The target is the PAS domain S-box protein from Actinomycetes, and the sequence used here may be just one domain of it. The binding site combines a helical stretch near the N-terminus with the face of a neighbouring β-sheet.

Target sequence: MTTSHATAIAELAEHLKPVLEESPDGVYLWLDEQNKVCNQRLAKMFGYDVDEWEAIDDFASTLIADESRAQYVWNYQNHVGRLQYPVTFRFRGKRKDGSTFAAETDMIPLTYRGHVVAYHFVRRVGE

Starting design, a 66-residue minibinder: SNEEILERIRDWIIKFFQGLKELIPLSDEEIENILEVFLRRKRDYFKSPEDMEEMLQELLEILIKQ

This is the structural model for those sequences.
């Protein structure tokens, strides 16, 4: 029996967030627009506080630069929704102030209590 | 130094997988695939591909055989 998305993300956050805060990368876990969590490094990378980042309603249009959006969504749909297989790819992120930056993410899909959660490990890369 | 960075990453990987395995049953293949992702992005920190492979095998022994 699967739990709700809200219950699943809360359980993952309670258990994993301390170790995720120690990560050398920015990290986020994504179930859906209303059920996602990140570490401080990830939020700061995009120019947000953690609470602001976790409350974003339109993830792709808000955080992913226009030129990277189609590729970003395709990678999510293909590797999380269909193949459930890790992928590493480069993209341009968009900060709260509208500026963009080059980044790389390791996107790792893992099932928790019947939900496929996307684990992202994100770092800035040289331009 | 590169060695200090690699040691911090190694220790973090162990903590992450220890935490993750308490919640998620991971197959040996899943562990190996994730480790390869984590280590590949740090390829340039290793003195050689052989040193990277050595850390991969050490981590597999710790995480799979425990």
């Amino acid at each position: 029996m699967t739990t709700s998305h809200a219950t699943a993300i809360a359980e993952l956050a309670e258990h994993l967030k301390p170790v995720l805060e120690e990560s050398p990368d920015g990290v986020y876990l994504w179930l859906d627009e209303q059920n996602k969590v990140c570490n401080q490094r990830l939020a700061k990378m995009f120019g947000y506080d953690v609470d602001e980042w976790e409350a974003i309603d339109d993830f792709a249009s808000t955080l992913i630069a226009d030129e990277s959006r189609a590729q970003y969504v395709w990678n999510y749909q293909n590797h999380v929704g269909r193949l459930q297989y890790p992928v590493t790819f480069r993209f341009r992120g968009k900060r709260k102030d509208g500026s963009t930056f080059a980044a790389e993410t390791d996107m790792i899909p893992l099932t928790y209590r019947g939900h496929v959660v996307a684990y992202h490990f994100v770092r800035r890369v040289g331009e | 130094s590169n060695e200090e960075i690699l040691e911090r990453i190694r220790d973090w990987i162990i903590k992450f997988f220890q935490g993750l395995k308490e919640l998620i049953p991971l197959s040996d293949e899943e562990i190996e695939n994730i480790l390869e992702v984590f280590l590949r992005r740090k390829r340039d920190y290793f003195k050689s591909p052989e040193d990277m492979e050595e850390m991969l095998q050490e981590l597999l022994e710790i995480l799979i055989k425990q």

Helix 1 of the binder lies along the target's helical stretch, around His15, Val19 and Glu22. Helix 2 crosses the sheet at target Asp106, Ile108, Leu110, Phe121 and Arg123. All structures and binding outcomes here are computer predictions, not measurements. Each trial makes a mutation in the binder and is compared with the reference, the best design up to that point.

## Trial 1: E29K

E29K is expected to help, and the variant becomes the reference. Position 29 lies in binder helix 2, and neither the old glutamate nor the new lysine keeps a steady contact with the target. The charge reversal might act through longer-range electrostatics or on the binder's own helix, but the contacts do not explain the gain.

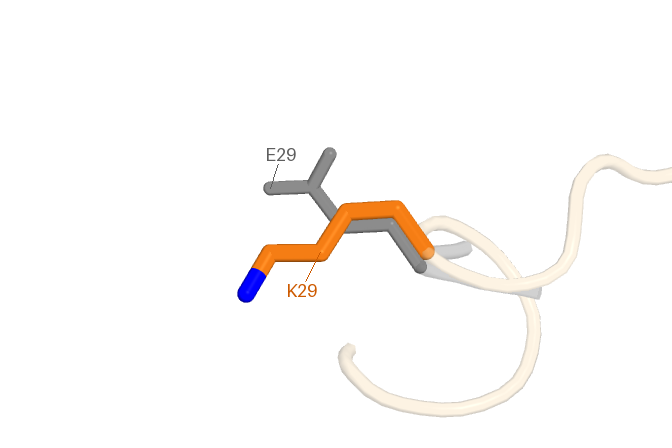
E29K in close-up, with the old side chain in gray and the new one in orange; target residues, blue in these views, are too distant to be drawn here. The close-ups each come from a single predicted structure, whose polar contacts are dashed; a bond that most other predictions lack is treated as absent in the text.

## Trial 2: W12F

With W12F the design is expected to be a weaker binder, so Trp12 stays. In helix 1, this tryptophan hydrogen-bonds to the backbone of target Val19 and rests against Val19, Glu22, Ser23, Pro24 and Phe121. Phenylalanine preserves most of the packing but loses the hydrogen bond and the contact with target Glu22. The site probably rewards both the breadth of the indole ring and its NH donor.

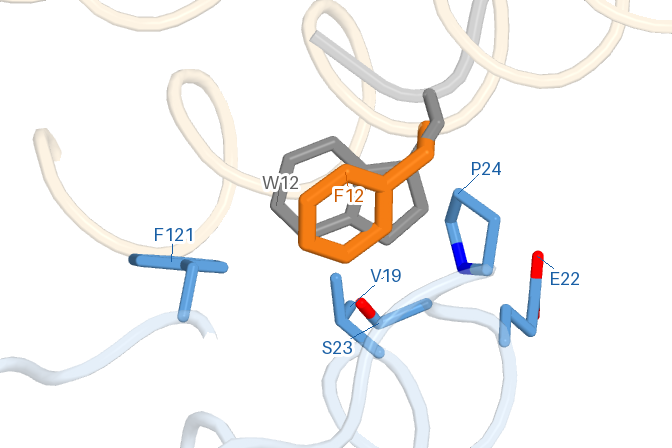
W12F beside target Val19, Glu22, Ser23, Pro24 and Phe121.

## Trial 3: N33D

N33D is expected to make little difference and is not kept. Asn33, in binder helix 2, leans on Tyr85 in a target loop, whereas the similarly sized but charged aspartate finds no lasting partner. That contact appears to contribute little.

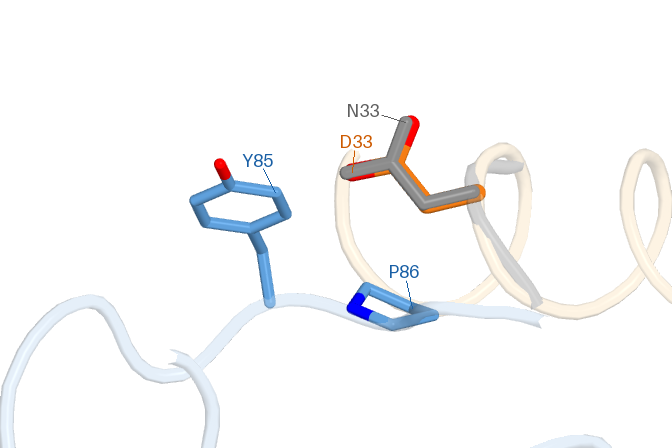
N33D with target Tyr85 and Pro86.

## Trial 4: I24V

I24V is expected to give a stronger binder and joins E29K in the reference. The residue sits in the loop after binder helix 1 and touches target Tyr112 both as isoleucine and as valine. Elsewhere, binder Leu20 loses contact with target Leu110, and binder Val37 with target Pro86. A shorter branched side chain may let the loop settle more comfortably, though no new contact accounts for the improvement.

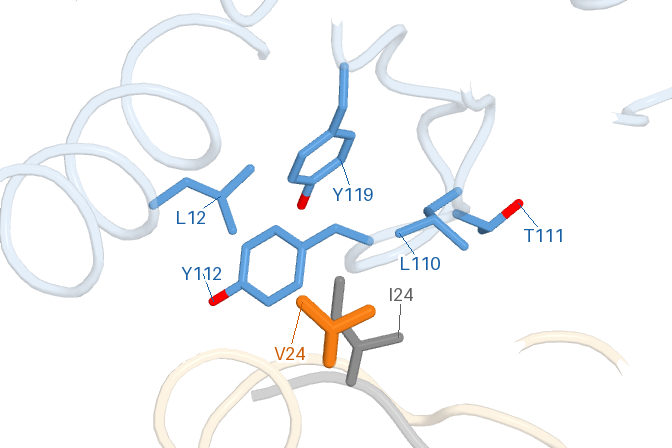
I24V among target Leu12, Leu110, Thr111, Tyr112 and Tyr119.

## Trial 5: F38R

F38R is expected to hurt badly, and Phe38 is retained. From helix 2, the phenylalanine presses onto target Ile108 and Phe121, a hydrophobic patch on the sheet. The arginine variant cannot be placed on the target with confidence, so its contacts are unknown. A likely cause is the cost of burying a charged group where a nonpolar ring fitted.

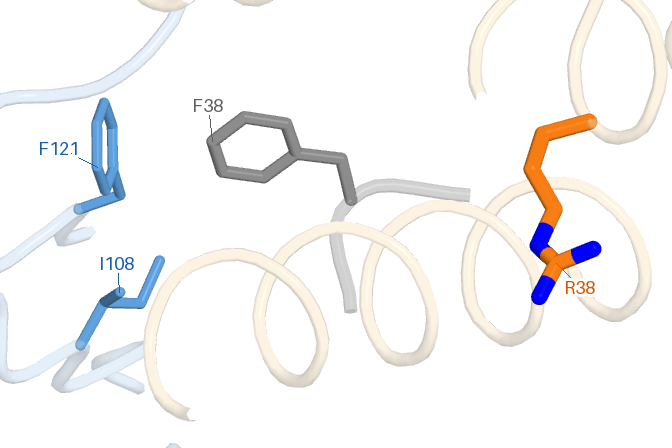
F38R, overlaid on the earlier design's pose, with target Ile108 and Phe121.

## Trial 6: R41S

R41S is expected to help, and the reference now carries E29K/I24V/R41S. Arg41, in binder helix 2, forms a salt bridge with target Asp106, but it also lies against target Arg123, putting like charges close together. Serine keeps a link to Asp106 through a hydrogen bond, without the charge or the bulk.

Next door, binder Lys42 gains a salt bridge with target Asp25, although it too comes near Arg123. The benefit may come from relieving the crowding of arginines, from the new lysine pairing, or from both.

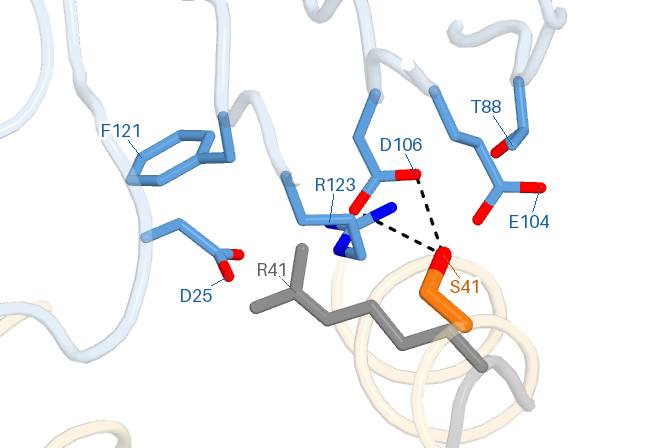
R41S with target Asp25, Thr88, Glu104, Asp106, Phe121 and Arg123.

## Trial 7: G19L

Predicted binding is essentially unchanged by G19L, and the reference keeps Gly19. This helix 1 position hydrogen-bonds through its backbone to target His15 with either residue. Leucine adds packing against target Pro18 and Val19, but binder Phe16 loses target Leu20 and binder Leu23 loses target Leu12. The gains and losses may simply cancel.

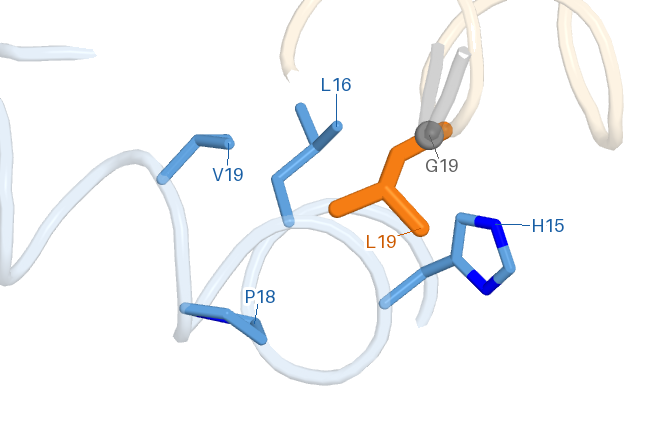
G19L next to target His15, Leu16, Pro18 and Val19.

## Trial 8: F16Y

The F16Y variant is expected to be a much weaker binder and is dropped. Phe16, in binder helix 1, nestles among target Val19, Leu20 and Phe121. Tyrosine adds only a hydroxyl, yet the model no longer finds a reliable binding arrangement. This suggests a snug, nonpolar pocket with neither room nor a hydrogen-bonding partner for a polar tip.

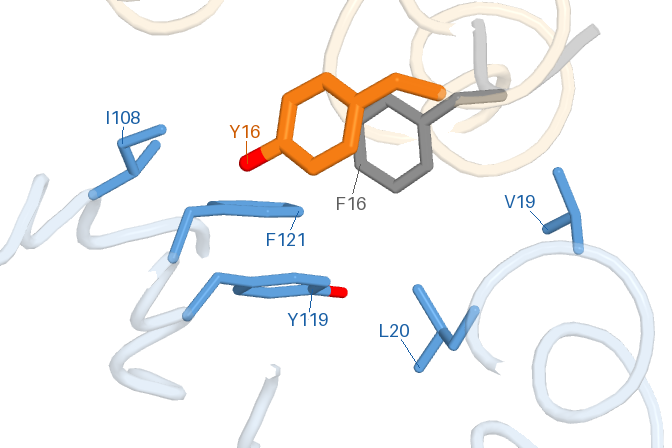
F16Y, overlaid on the earlier design's pose, with target Val19, Leu20, Ile108, Tyr119 and Phe121.

## Trial 9: N33D

Made on the updated reference, N33D is again expected to be neutral and is left out. This time the aspartate stays against target Tyr85, as the asparagine does. The outcome is the same whether that contact survives or not, which supports a minor role for it.

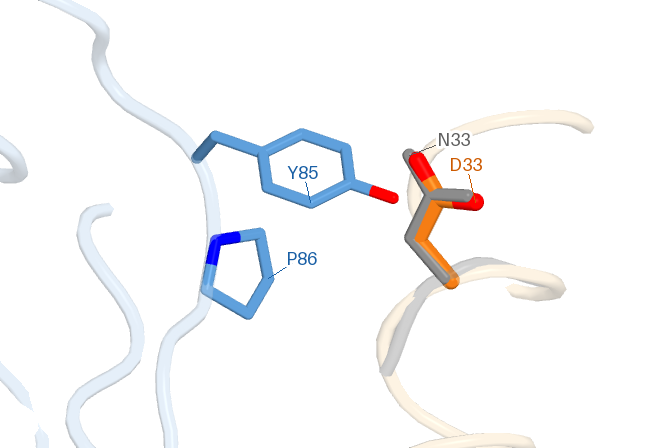
N33D beside target Tyr85 and Pro86.

## Trial 10: L23M

L23M is expected neither to help nor to hurt, so Leu23 remains. At the end of binder helix 1, leucine sits against target Leu12, His15 and Tyr112. Methionine holds all of these and reaches target Glu11 as well. Either flexible or branched hydrophobic bulk seems to serve here, and the extra reach brings no evident benefit.

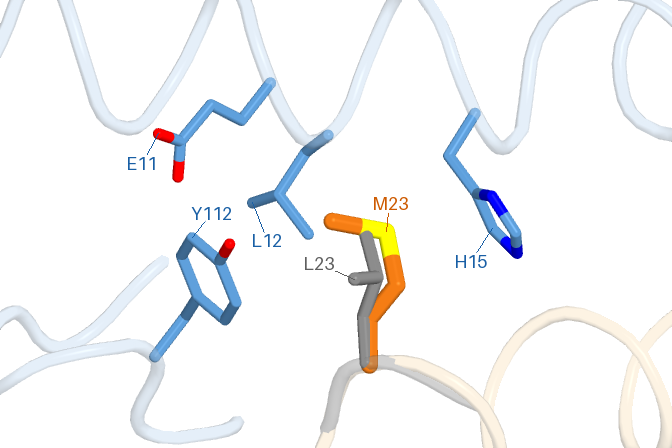
L23M with target Glu11, Leu12, His15 and Tyr112.

## Trial 11: N33Y

The N33Y variant is expected to bind about as well as the reference and does not replace it. The larger ring extends the helix 2 contact from target Tyr85 to Pro86. With an amide, an acid and an aromatic ring all faring alike, position 33 looks like a tolerant edge of the interface.

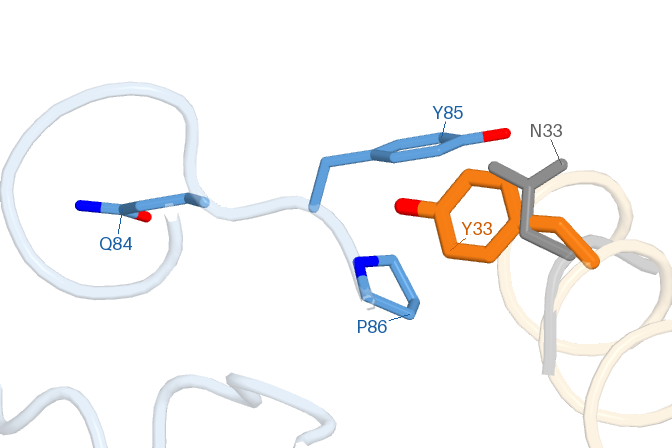
N33Y near target Gln84, Tyr85 and Pro86.

## Trial 12: E22L

No real change is expected from E22L, and it is not adopted. The binder's Glu22, in helix 1, lies against target His15 and hydrogen-bonds to it. Leucine has no steady contact with the target, while binder Leu20 picks up target Leu16. Either the hydrogen bond is worth little, as is common for exposed ones, or the new packing offsets its loss.

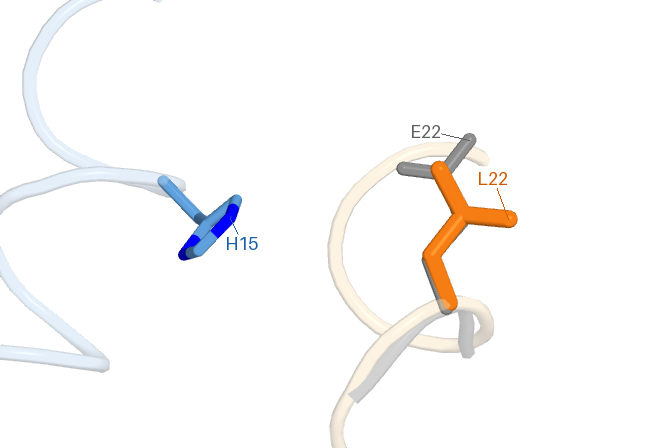
E22L beside target His15.

## Trial 13: E22T

E22T is likewise expected to leave binding about where it is, and the binder keeps Glu22. Threonine preserves the hydrogen bond to target His15 but not the glutamate's packing, and binder Leu20 again gains target Leu16. Threonine and leucine fare similarly with and without the bond, so this side chain's link to His15 is probably dispensable.

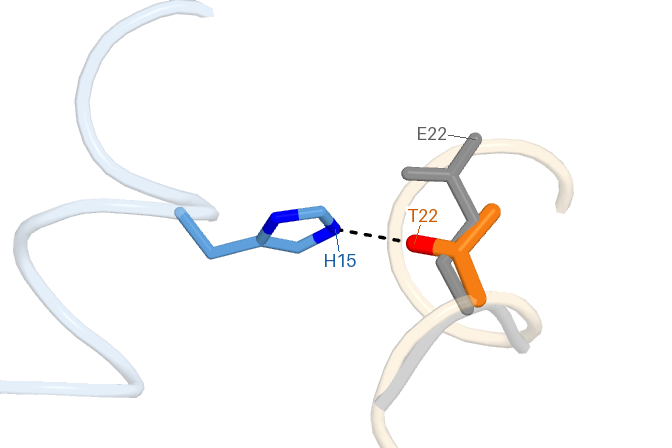
E22T beside target His15.

## Trial 14: K42L

K42L is expected to hurt a great deal, and Lys42 stays. In helix 2, the lysine pairs with target Asp25 while sitting near the positive Arg123. Leucine gives up the salt bridge and makes no steady contact of its own, and farther away binder Leu23 loses target Tyr112. In this reference the attraction to Asp25 seems to outweigh any repulsion from Arg123, and it may help hold the whole binder in position.

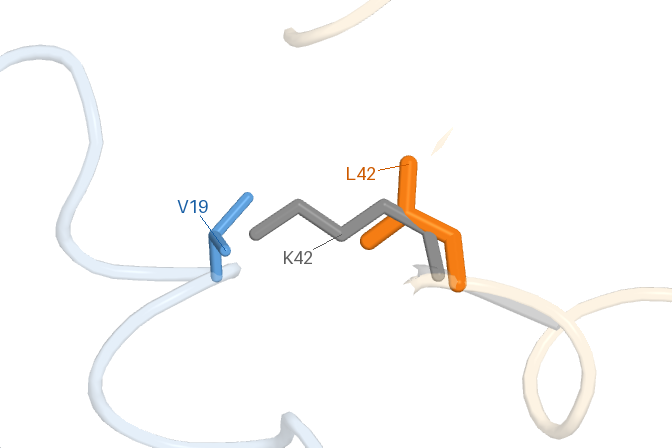
K42L, with the old binder laid onto the new pose and target Val19 drawn.

## Trial 15: F38K

A far weaker binder is expected from F38K, which is discarded. As with arginine, the packing of binder Phe38 on target Ile108 and Phe121 gives way to a complex that cannot be modelled confidently. Both results fit a patch that needs nonpolar cover. Only positive replacements are tried, so they do not separate the harm of the charge from the loss of the ring.

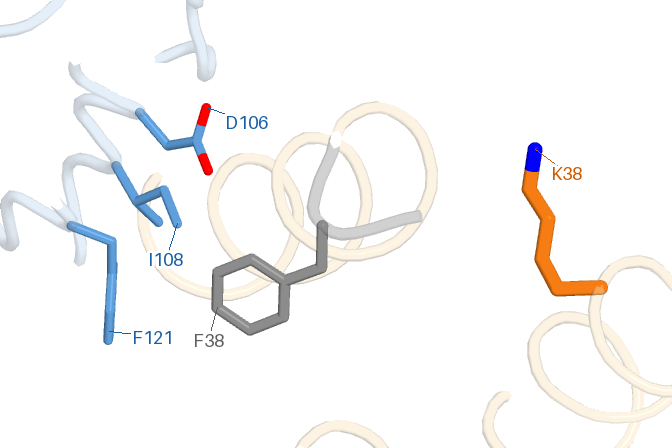
F38K, overlaid on the earlier design's pose, with target Asp106, Ile108 and Phe121.

## Trial 16: L20K

L20K is expected to hurt severely, so the reference keeps Leu20. This helix 1 leucine rests on target Tyr119, with the hydrophobic Leu16, Ile108 and Leu110 nearby. With lysine, no trustworthy pose emerges. The position probably faces into the nonpolar centre of the interface, where a charged amine would lose its water, and so matters more than its modest direct contact suggests.

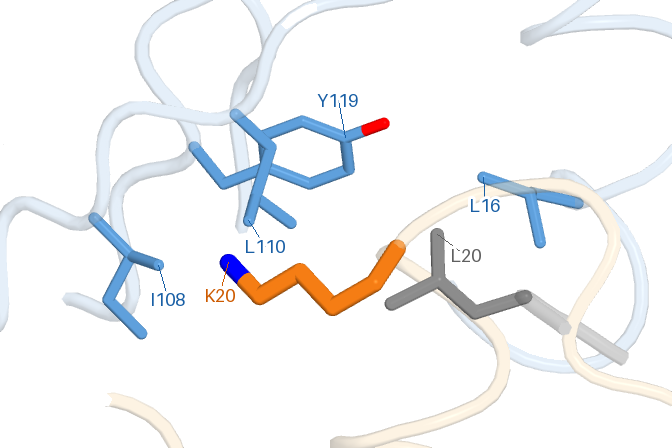
L20K, overlaid on the earlier design's pose, with target Leu16, Ile108, Leu110 and Tyr119.

## Trial 17: V24F

V24F is expected to have no appreciable effect and is not carried forward. In the current reference, the loop residue Val24 only grazes target Leu12, Leu110, Thr111, Tyr112 and Tyr119, whereas phenylalanine packs against Leu110 and Tyr112.

The surrounding contacts shift too. Binder Phe16 gains target Tyr119, and binder Leu20 and Leu23 gain target Leu16. Meanwhile binder Leu23 loses target Leu12 and Tyr112, and binder Leu26 loses target Leu110. The ring seems to redistribute packing without improving it. Since phenylalanine matches valine, small size alone does not explain valine's advantage over isoleucine.

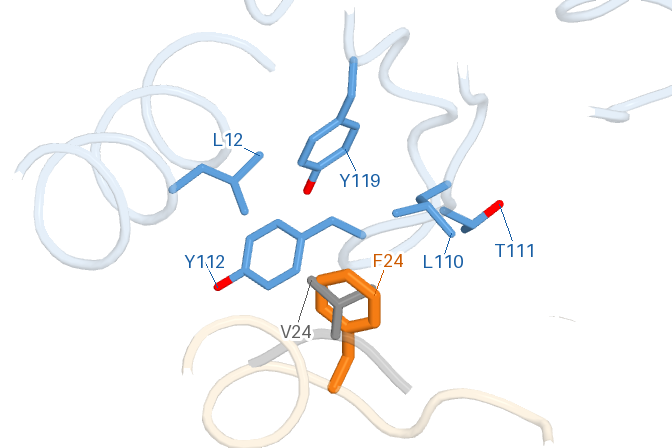
V24F among target Leu12, Leu110, Thr111, Tyr112 and Tyr119.

## The final design

The best design overall carries I24V/E29K/R41S. It is expected to be a much stronger binder than the starting design, and its interface is predicted with confidence.

Final sequence: SNEEILERIRDWIIKFFQGLKELVPLSDKEIENILEVFLRSKRDYFKSPEDMEEMLQELLEILIKQ

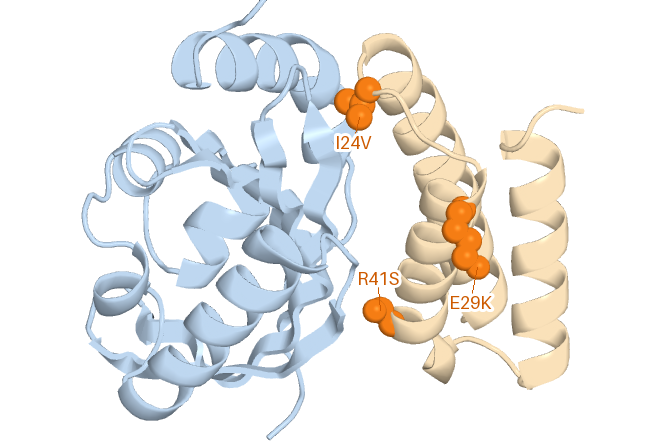
The whole final complex, with the target in pale blue, the binder in pale orange and the side chains that differ from the start as orange spheres.

## What this target wants from a binder

The predictions favor a hydrophobic centre built from binder Phe16, Leu20 and Phe38, covering target Val19, Leu20, Ile108, Tyr119 and Phe121. Positive charges at positions 20 and 38 are best avoided, as is even an added hydroxyl at 16. Beside this centre, tryptophan is preferred to phenylalanine at 12, where it offers broad packing and a hydrogen bond to the backbone of target Val19.

At the charged end of the site, the predictions favor a small polar serine at binder position 41, facing target Asp106, over an arginine that crowds target Arg123. They strongly favor lysine over leucine at 42, where it can pair with target Asp25.

Valine is preferred to isoleucine at binder position 24, with phenylalanine doing about as well as valine, and lysine is preferred to glutamate at 29. The contacts explain neither preference. Positions 19, 22, 23 and 33 accept the replacements tried, but extra contacts there bring no predicted gain in binding.